Mutating a minibinder against a DUF3168 domain-containing protein

The target is a DUF3168 domain-containing protein from Methanosarcinaceae.

Target sequence: MTSVHGALRNLLLQDSSVADLISDRIYPLRLPLDCQMPAISIHKISNPIDHVTGFATPRYQFSCWSGTYAQVQQLSDAVIECLNRYKGVADGNPIKQIAYLDSHDAIEDGSGIFHIPIDFKIIHMR

Starting binder sequence: MSPRERKRLERAHYRAQDRYFATFNEWKALRGGGVEPSPELEARLAFWRRLMFRLLLIGKADRQ

Folding the sequences together gives this model.
Amino acid sequence: MTSVHGALRNLLLQDSSVADLISDRIYPLRLPLDCQMPAISIHKISNPIDHVTGFATPRYQFSCWSGTYAQVQQLSDAVIECLNRYKGVADGNPIKQIAYLDSHDAIEDGSGIFHIPIDFKIIHMR
Amino acid sequence: MSPRERKRLERAHYRAQDRYFATFNEWKALRGGGVEPSPELEARLAFWRRLMFRLLLIGKADRQ
Repeated sequence: MTSVHGALRNLLLQDSSVADLISDRIYPLRLPLDCQMPAISIHKISNPIDHVTGFATPRYQFSCWSGTYAQVQQLSDAVIECLNRYKGVADGNPIKQIAYLDSHDAIEDGSGIFHIPIDFKIIHMR
Repeated sequence: MSPRERKRLERAHYRAQDRYFATFNEWKALRGGGVEPSPELEARLAFWRRLMFRLLLIGKADRQ
């Protein structure tokens, strides 16, 4: 059984629309120095726990990266489609719901690389 | 480049990414609270984004 982080990574890698774009380029926290594009990086932003029910509701940020606007939009749409409607058991983790929270429009600012951060709430039993 | 130089580049790249995300989440929190981020904050955000990608591109060129 993997962690919730690992389960989310595997959900994305099993989705053909995501995998066709990024291959296996999903990374915790940081892109590697020579990272090819497009790619995804993942941050756990918070992990509040309901003391009555025992459910955890972590907030995860999935950052989509690409050298083109079109590709980063395509990747972000695929990530949202893959995760937003998910409920089930992911790598032994019972997930009650993955809920899309928000995303930011693509950020480039003259860097040559586009970034779309996407936030989800994951509702699961610890 | 030498393995030591590549390791230094990697550390600088990671620092720039950490700074980018810290700055981005600060920017996002201000907007979420109804506060317009300053031009200085926006400039810092752009600076860290540009630096991390410059370092990434140097690393890609070295791989070849």

All structures and binding effects here are model predictions, so experiments might show something different.

The first mutant carries Glu10Phe, in the binder's first helix, where the glutamate only grazes target Leu33. It ranks worse than the start, which remains the working design. The phenylalanine also just grazes Leu33, so the mutation probably exposes a greasy ring for little return.

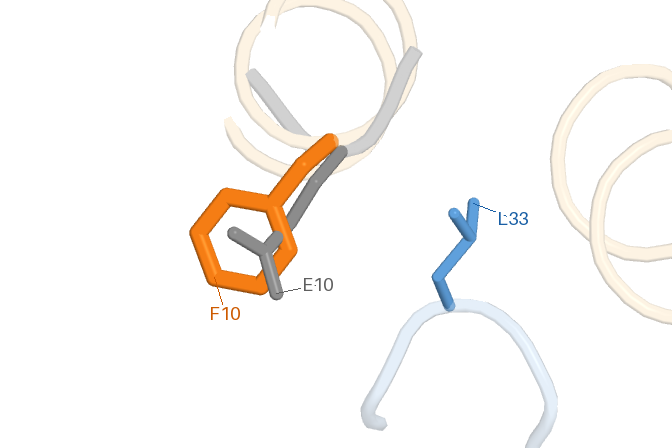
Glu10Phe beside target Leu33, with the old side chain in gray, the new one in orange and the target in blue. Here and below, any dashes link polar atoms that lie close in one sampled model; the text counts only contacts that most of the models share.

Arg6Trp replaces a first-helix arginine that rests on target Leu33 and forms a salt bridge with Asp34. Computed binding goes up, and the mutation is kept. The tryptophan lies against both loop residues, suggesting that a broad ring covering them is worth more than the charge pair.

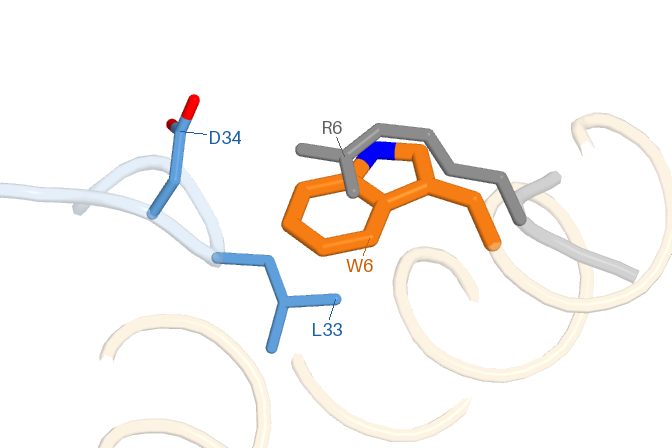
Arg6Trp with target Leu33 and Asp34.

In the second helix, Gly59Leu adds a side chain where glycine lightly brushes target Leu33 and Asp34. The mutant ranks far worse and is dropped. It cannot be placed reliably on the target, so its contacts are unknown, but there may be no room for leucine so near the loop.

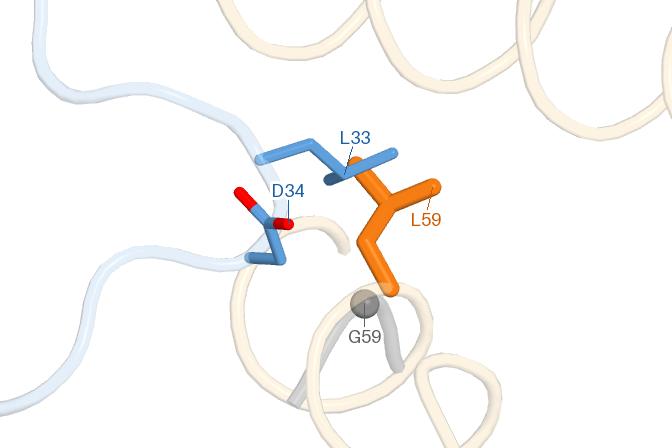
Gly59Leu laid onto the working design's pose, with target Leu33 and Asp34.

Met52Phe changes a second-helix residue that leans on target Trp65. This ranks better and becomes the working design. The phenylalanine keeps the same partner, and a rigid ring plausibly fits the tryptophan better than a flexible chain does. Elsewhere, binder His13 gains contact with target Pro32 and a hydrogen bond to the Leu33 backbone.

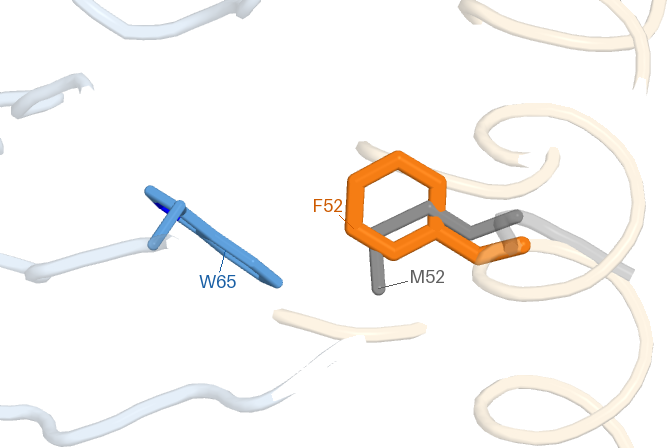
Met52Phe with target Trp65.

His13Tyr + Phe21Met + Leu56Phe spans both helices. In the first, His13 touches target Pro32 and Leu33 and hydrogen-bonds to the Leu31 and Leu33 backbone, while Phe21 covers target His43, Ser63, Trp65 and His115. In the second, Leu56 meets target Leu31, Met37, Trp65 and Ile113. Computed binding goes up, and all three are carried forward.

Tyr13 gives up the bond to target Leu33 but adds packing against Leu31. Met21 retains the old partners except Ser63, and Phe56 sits on target Cys35, Met37 and Ile113. Fuller coverage of the loop may explain the gain, though this mutant alone cannot divide the credit.

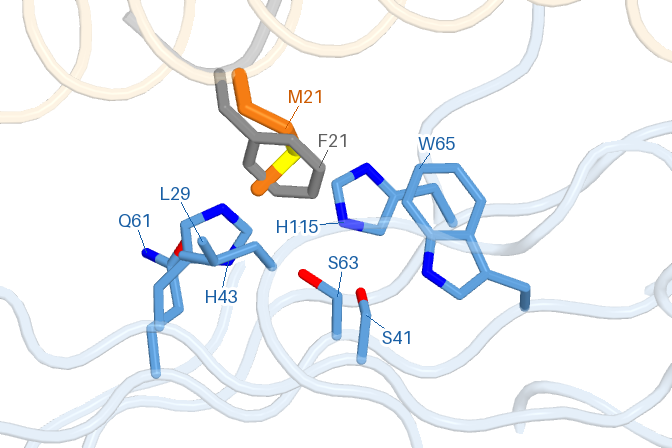
Phe21Met with nearby target residues, including His43, Ser63, Trp65 and His115.

Next comes Tyr20Val + Met21Asn + Arg49Tyr. First-helix Tyr20 lies against target Trp65 and His115 and hydrogen-bonds to the latter, Met21 touches those two and His43, and second-helix Arg49 meets target Ile107. The combination ranks worse and is set aside. Val20 has no lasting contact, and Asn21 only skims target Leu29 and His43. Tyr49 keeps Ile107 and hydrogen-bonds to target His115, but that apparently cannot make up for uncovering the aromatic patch.

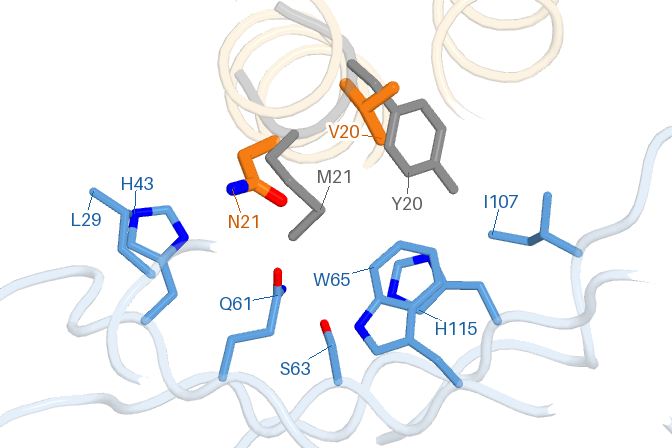
Tyr20Val + Met21Asn with target residues including His43, Trp65 and His115.

Trp6Arg + Phe56Leu + Arg63Lys alters Trp6, on target Leu33 and Asp34, and Phe56, on target Cys35, Met37 and Ile113. Arg63, late in the second helix, touches target Asp34 and hydrogen-bonds to the backbone of Leu33 and Cys35. Computed binding goes down, so the working design stands. Arg6 hardly reaches its partners, Leu56 keeps only Ile113, and Lys63 touches Asp34 without the backbone bonds that arginine's forked tip supplies. Any of these losses could contribute.

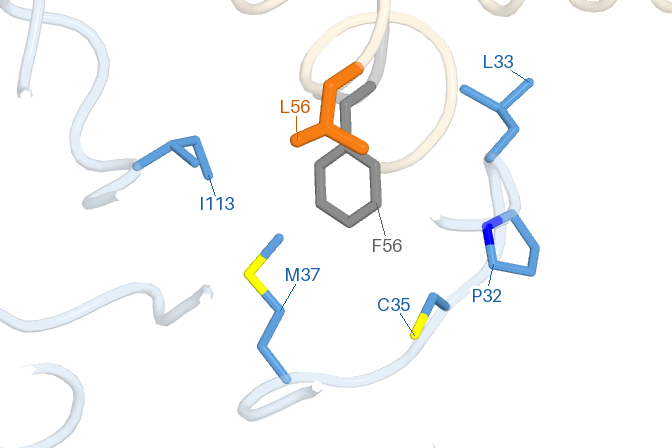
Phe56Leu with target Pro32, Leu33, Cys35, Met37 and Ile113.

Phe24Leu replaces a first-helix ring that contacts target His104, Ile107 and Pro117. Computed binding is about unchanged, and phenylalanine stays. Leucine holds on to Ile107 alone, which suggests that the ring's wider reach adds little.

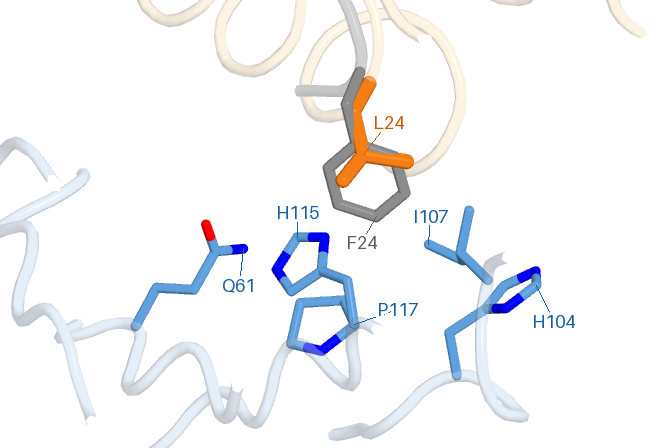
Phe24Leu with target residues including His104, Ile107 and Pro117.

Met21Lys puts a charge where methionine lies on target His43, Trp65 and His115. It ranks worse and is not adopted. The lysine leaves that patch to hydrogen-bond with the target's Leu29 backbone, and binder Tyr20 loses contact with Trp65. The site seems to prefer a nonpolar side chain, consistent with the earlier asparagine mutant.

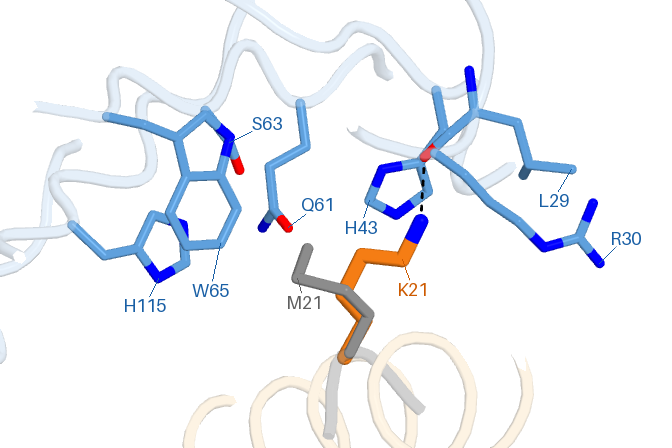
Met21Lys with target residues including Leu29, His43, Trp65 and His115.

Leu9Ala + Lys28Arg + Phe53Met changes two first-helix residues: Leu9, on target Leu33, and Lys28, which forms salt bridges with target Asp102 and Asp119 near the like-charged Arg59. Second-helix Phe53 contacts target Trp65, Asp109 and Ile113. Computed binding goes down sharply, and none is kept. Arg28 preserves the charge interactions, Ala9 scarcely reaches Leu33, and Met53 trades Asp109 for target Ser111. Lost hydrophobic bulk at 9 or 53 is a likely cause, though neither is tested alone.

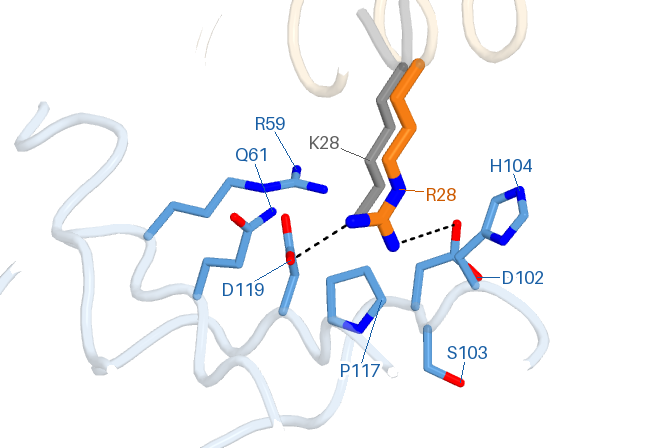
Lys28Arg with target residues including Arg59, Asp102 and Asp119.

Tyr14Lys swaps a first-helix ring resting on target Arg30 and Pro32. The result ranks worse, so tyrosine remains. Lysine loses Pro32 and brings a positive charge beside Arg30, and both probably count against it.

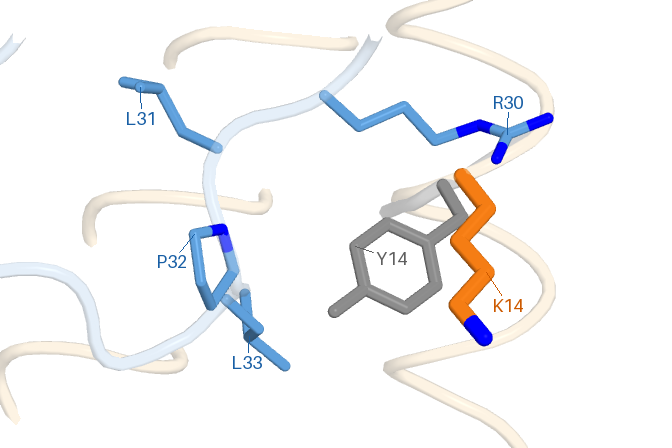
Tyr14Lys with target Arg30, Leu31, Pro32 and Leu33.

In Leu9Phe + Asp18Gln + Phe53Ala, the outgoing Leu9 touches target Leu33, first-helix Asp18 forms a salt bridge with target Arg30, and Phe53 meets target Trp65, Asp109 and Ile113. This mutant ranks far worse and is discarded. Phe9 still reaches Leu33, but Gln18 has no steady partner and Ala53 only brushes target Ser111 and Ile113. The missing salt bridge and the space left by the ring are both plausible causes.

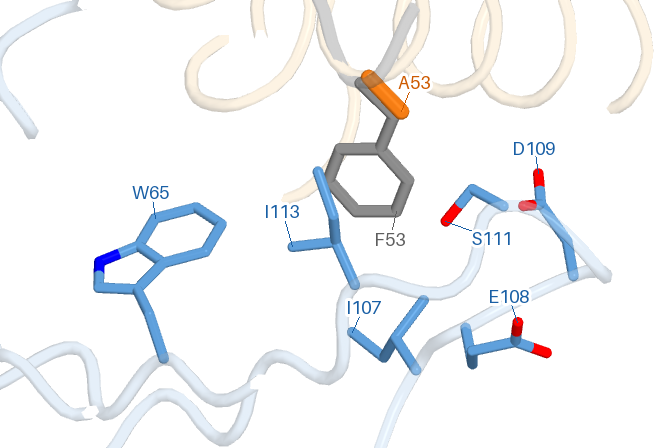
Phe53Ala with target residues including Trp65, Asp109, Ser111 and Ile113.

Gln17Met replaces a first-helix glutamine that lies against target Arg30 and hydrogen-bonds to the Leu31 backbone. Computed binding goes down, and glutamine is retained. Methionine touches target Arg30, Leu31 and Trp65 but cannot make that bond, which appears to matter more than the added packing.

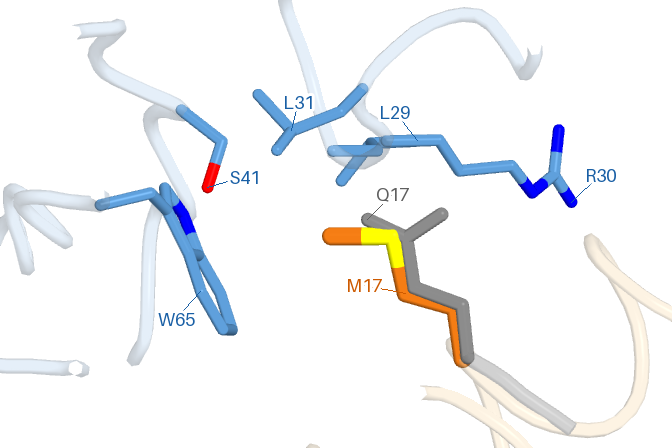
Gln17Met with target Leu29, Arg30, Leu31, Ser41 and Trp65.

Phe52Tyr adds a hydroxyl to the ring that sits on target Trp65. It ranks worse, leaving the working design as it is. Tyrosine still meets Trp65, so the local contacts do not explain the result. One possibility is the cost of partly burying a hydroxyl without a partner.

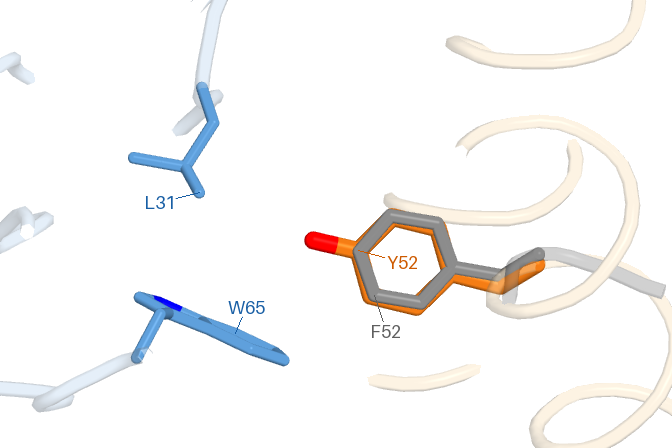
Phe52Tyr with target Leu31 and Trp65.

Tyr14Trp + Gln17Trp + Arg63His acts along one target loop, where binder Tyr14 touches Arg30 and Pro32, binder Gln17 engages Arg30 and the Leu31 backbone, and binder Arg63 holds Asp34 and the Leu33 and Cys35 backbone. Computed binding goes down steeply, and the set is rejected. Trp14 loses Pro32, and His63 keeps only Asp34. Trp17 spreads over target Leu29, Arg30, Leu31, Ser41 and Trp65, moving its backbone bond to Leu29. Binder Tyr13 also loses packing on Leu31 and Pro32, so the larger rings may disturb their neighbor's fit.

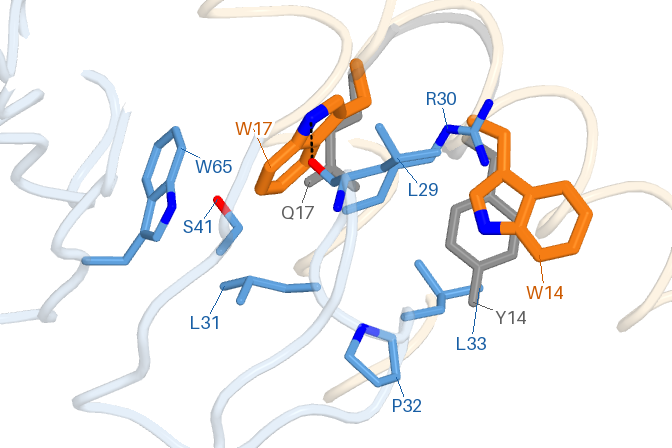
Tyr14Trp + Gln17Trp with target Leu29 through Leu33, Ser41 and Trp65.

Tyr13His restores the starting residue where tyrosine covers target Leu31, Pro32 and Leu33 and hydrogen-bonds to the Leu31 backbone. The mutant ranks worse, and tyrosine stays. Histidine keeps the bond but packs only against Leu33. This single reversal shows that Tyr13 helps computed binding in its own right, probably by covering more of the loop.

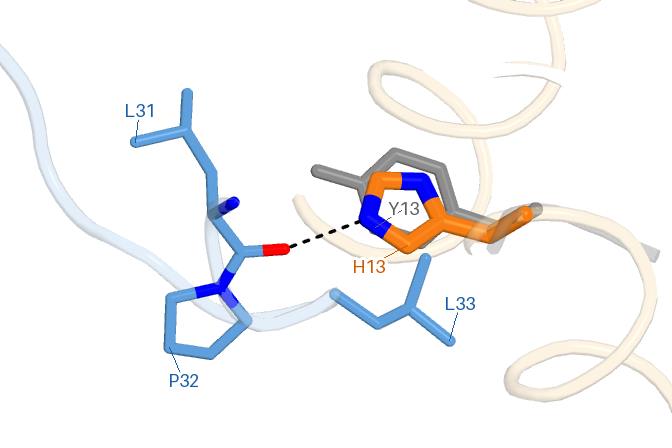
Tyr13His with target Leu31, Pro32 and Leu33.

The best design overall is therefore Arg6Trp + His13Tyr + Phe21Met + Met52Phe + Leu56Phe. It ranks far better than the start, and its interface is predicted with confidence.

Final binder sequence: MSPREWKRLERAYYRAQDRYMATFNEWKALRGGGVEPSPELEARLAFWRRLFFRLFLIGKADRQ

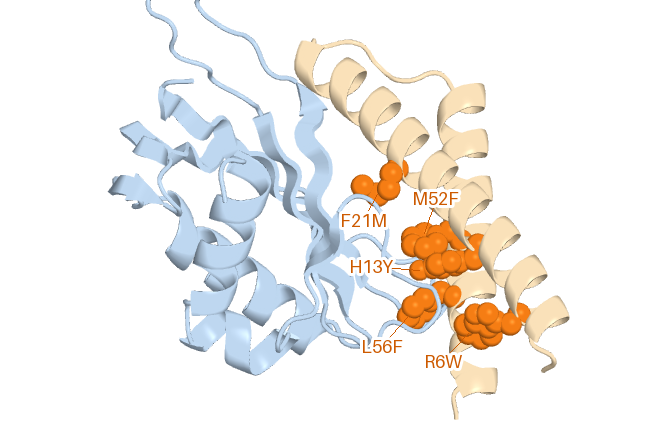
The final complex, with the target in pale blue, the binder in pale orange and the side chains that differ from the start as orange spheres.

The predictions favor a binder that covers the target's Arg30 to Met37 loop with rings while hydrogen-bonding to its backbone. Single mutations support binder Trp6, Tyr13 and Tyr14 for the covering and Gln17 for a backbone bond. On the strand surface around target Trp65, they favor nonpolar side chains, namely binder Phe52 and Met21.

Combined mutations give less certain support to binder Leu9, the rings of Tyr20, Phe53 and Phe56, the Asp18 salt bridge and the backbone bonds of Arg63. Position 24 accepts leucine about as well as phenylalanine, and either lysine or arginine at 28 reaches the target's aspartates.

In the binder, the predictions favor keeping glycine at 59 and avoiding phenylalanine at 10, lysine at 14 or 21, and a hydroxyl on the ring at 52. At 17, they prefer glutamine's well-placed hydrogen bond to a greasier side chain that touches more of the target.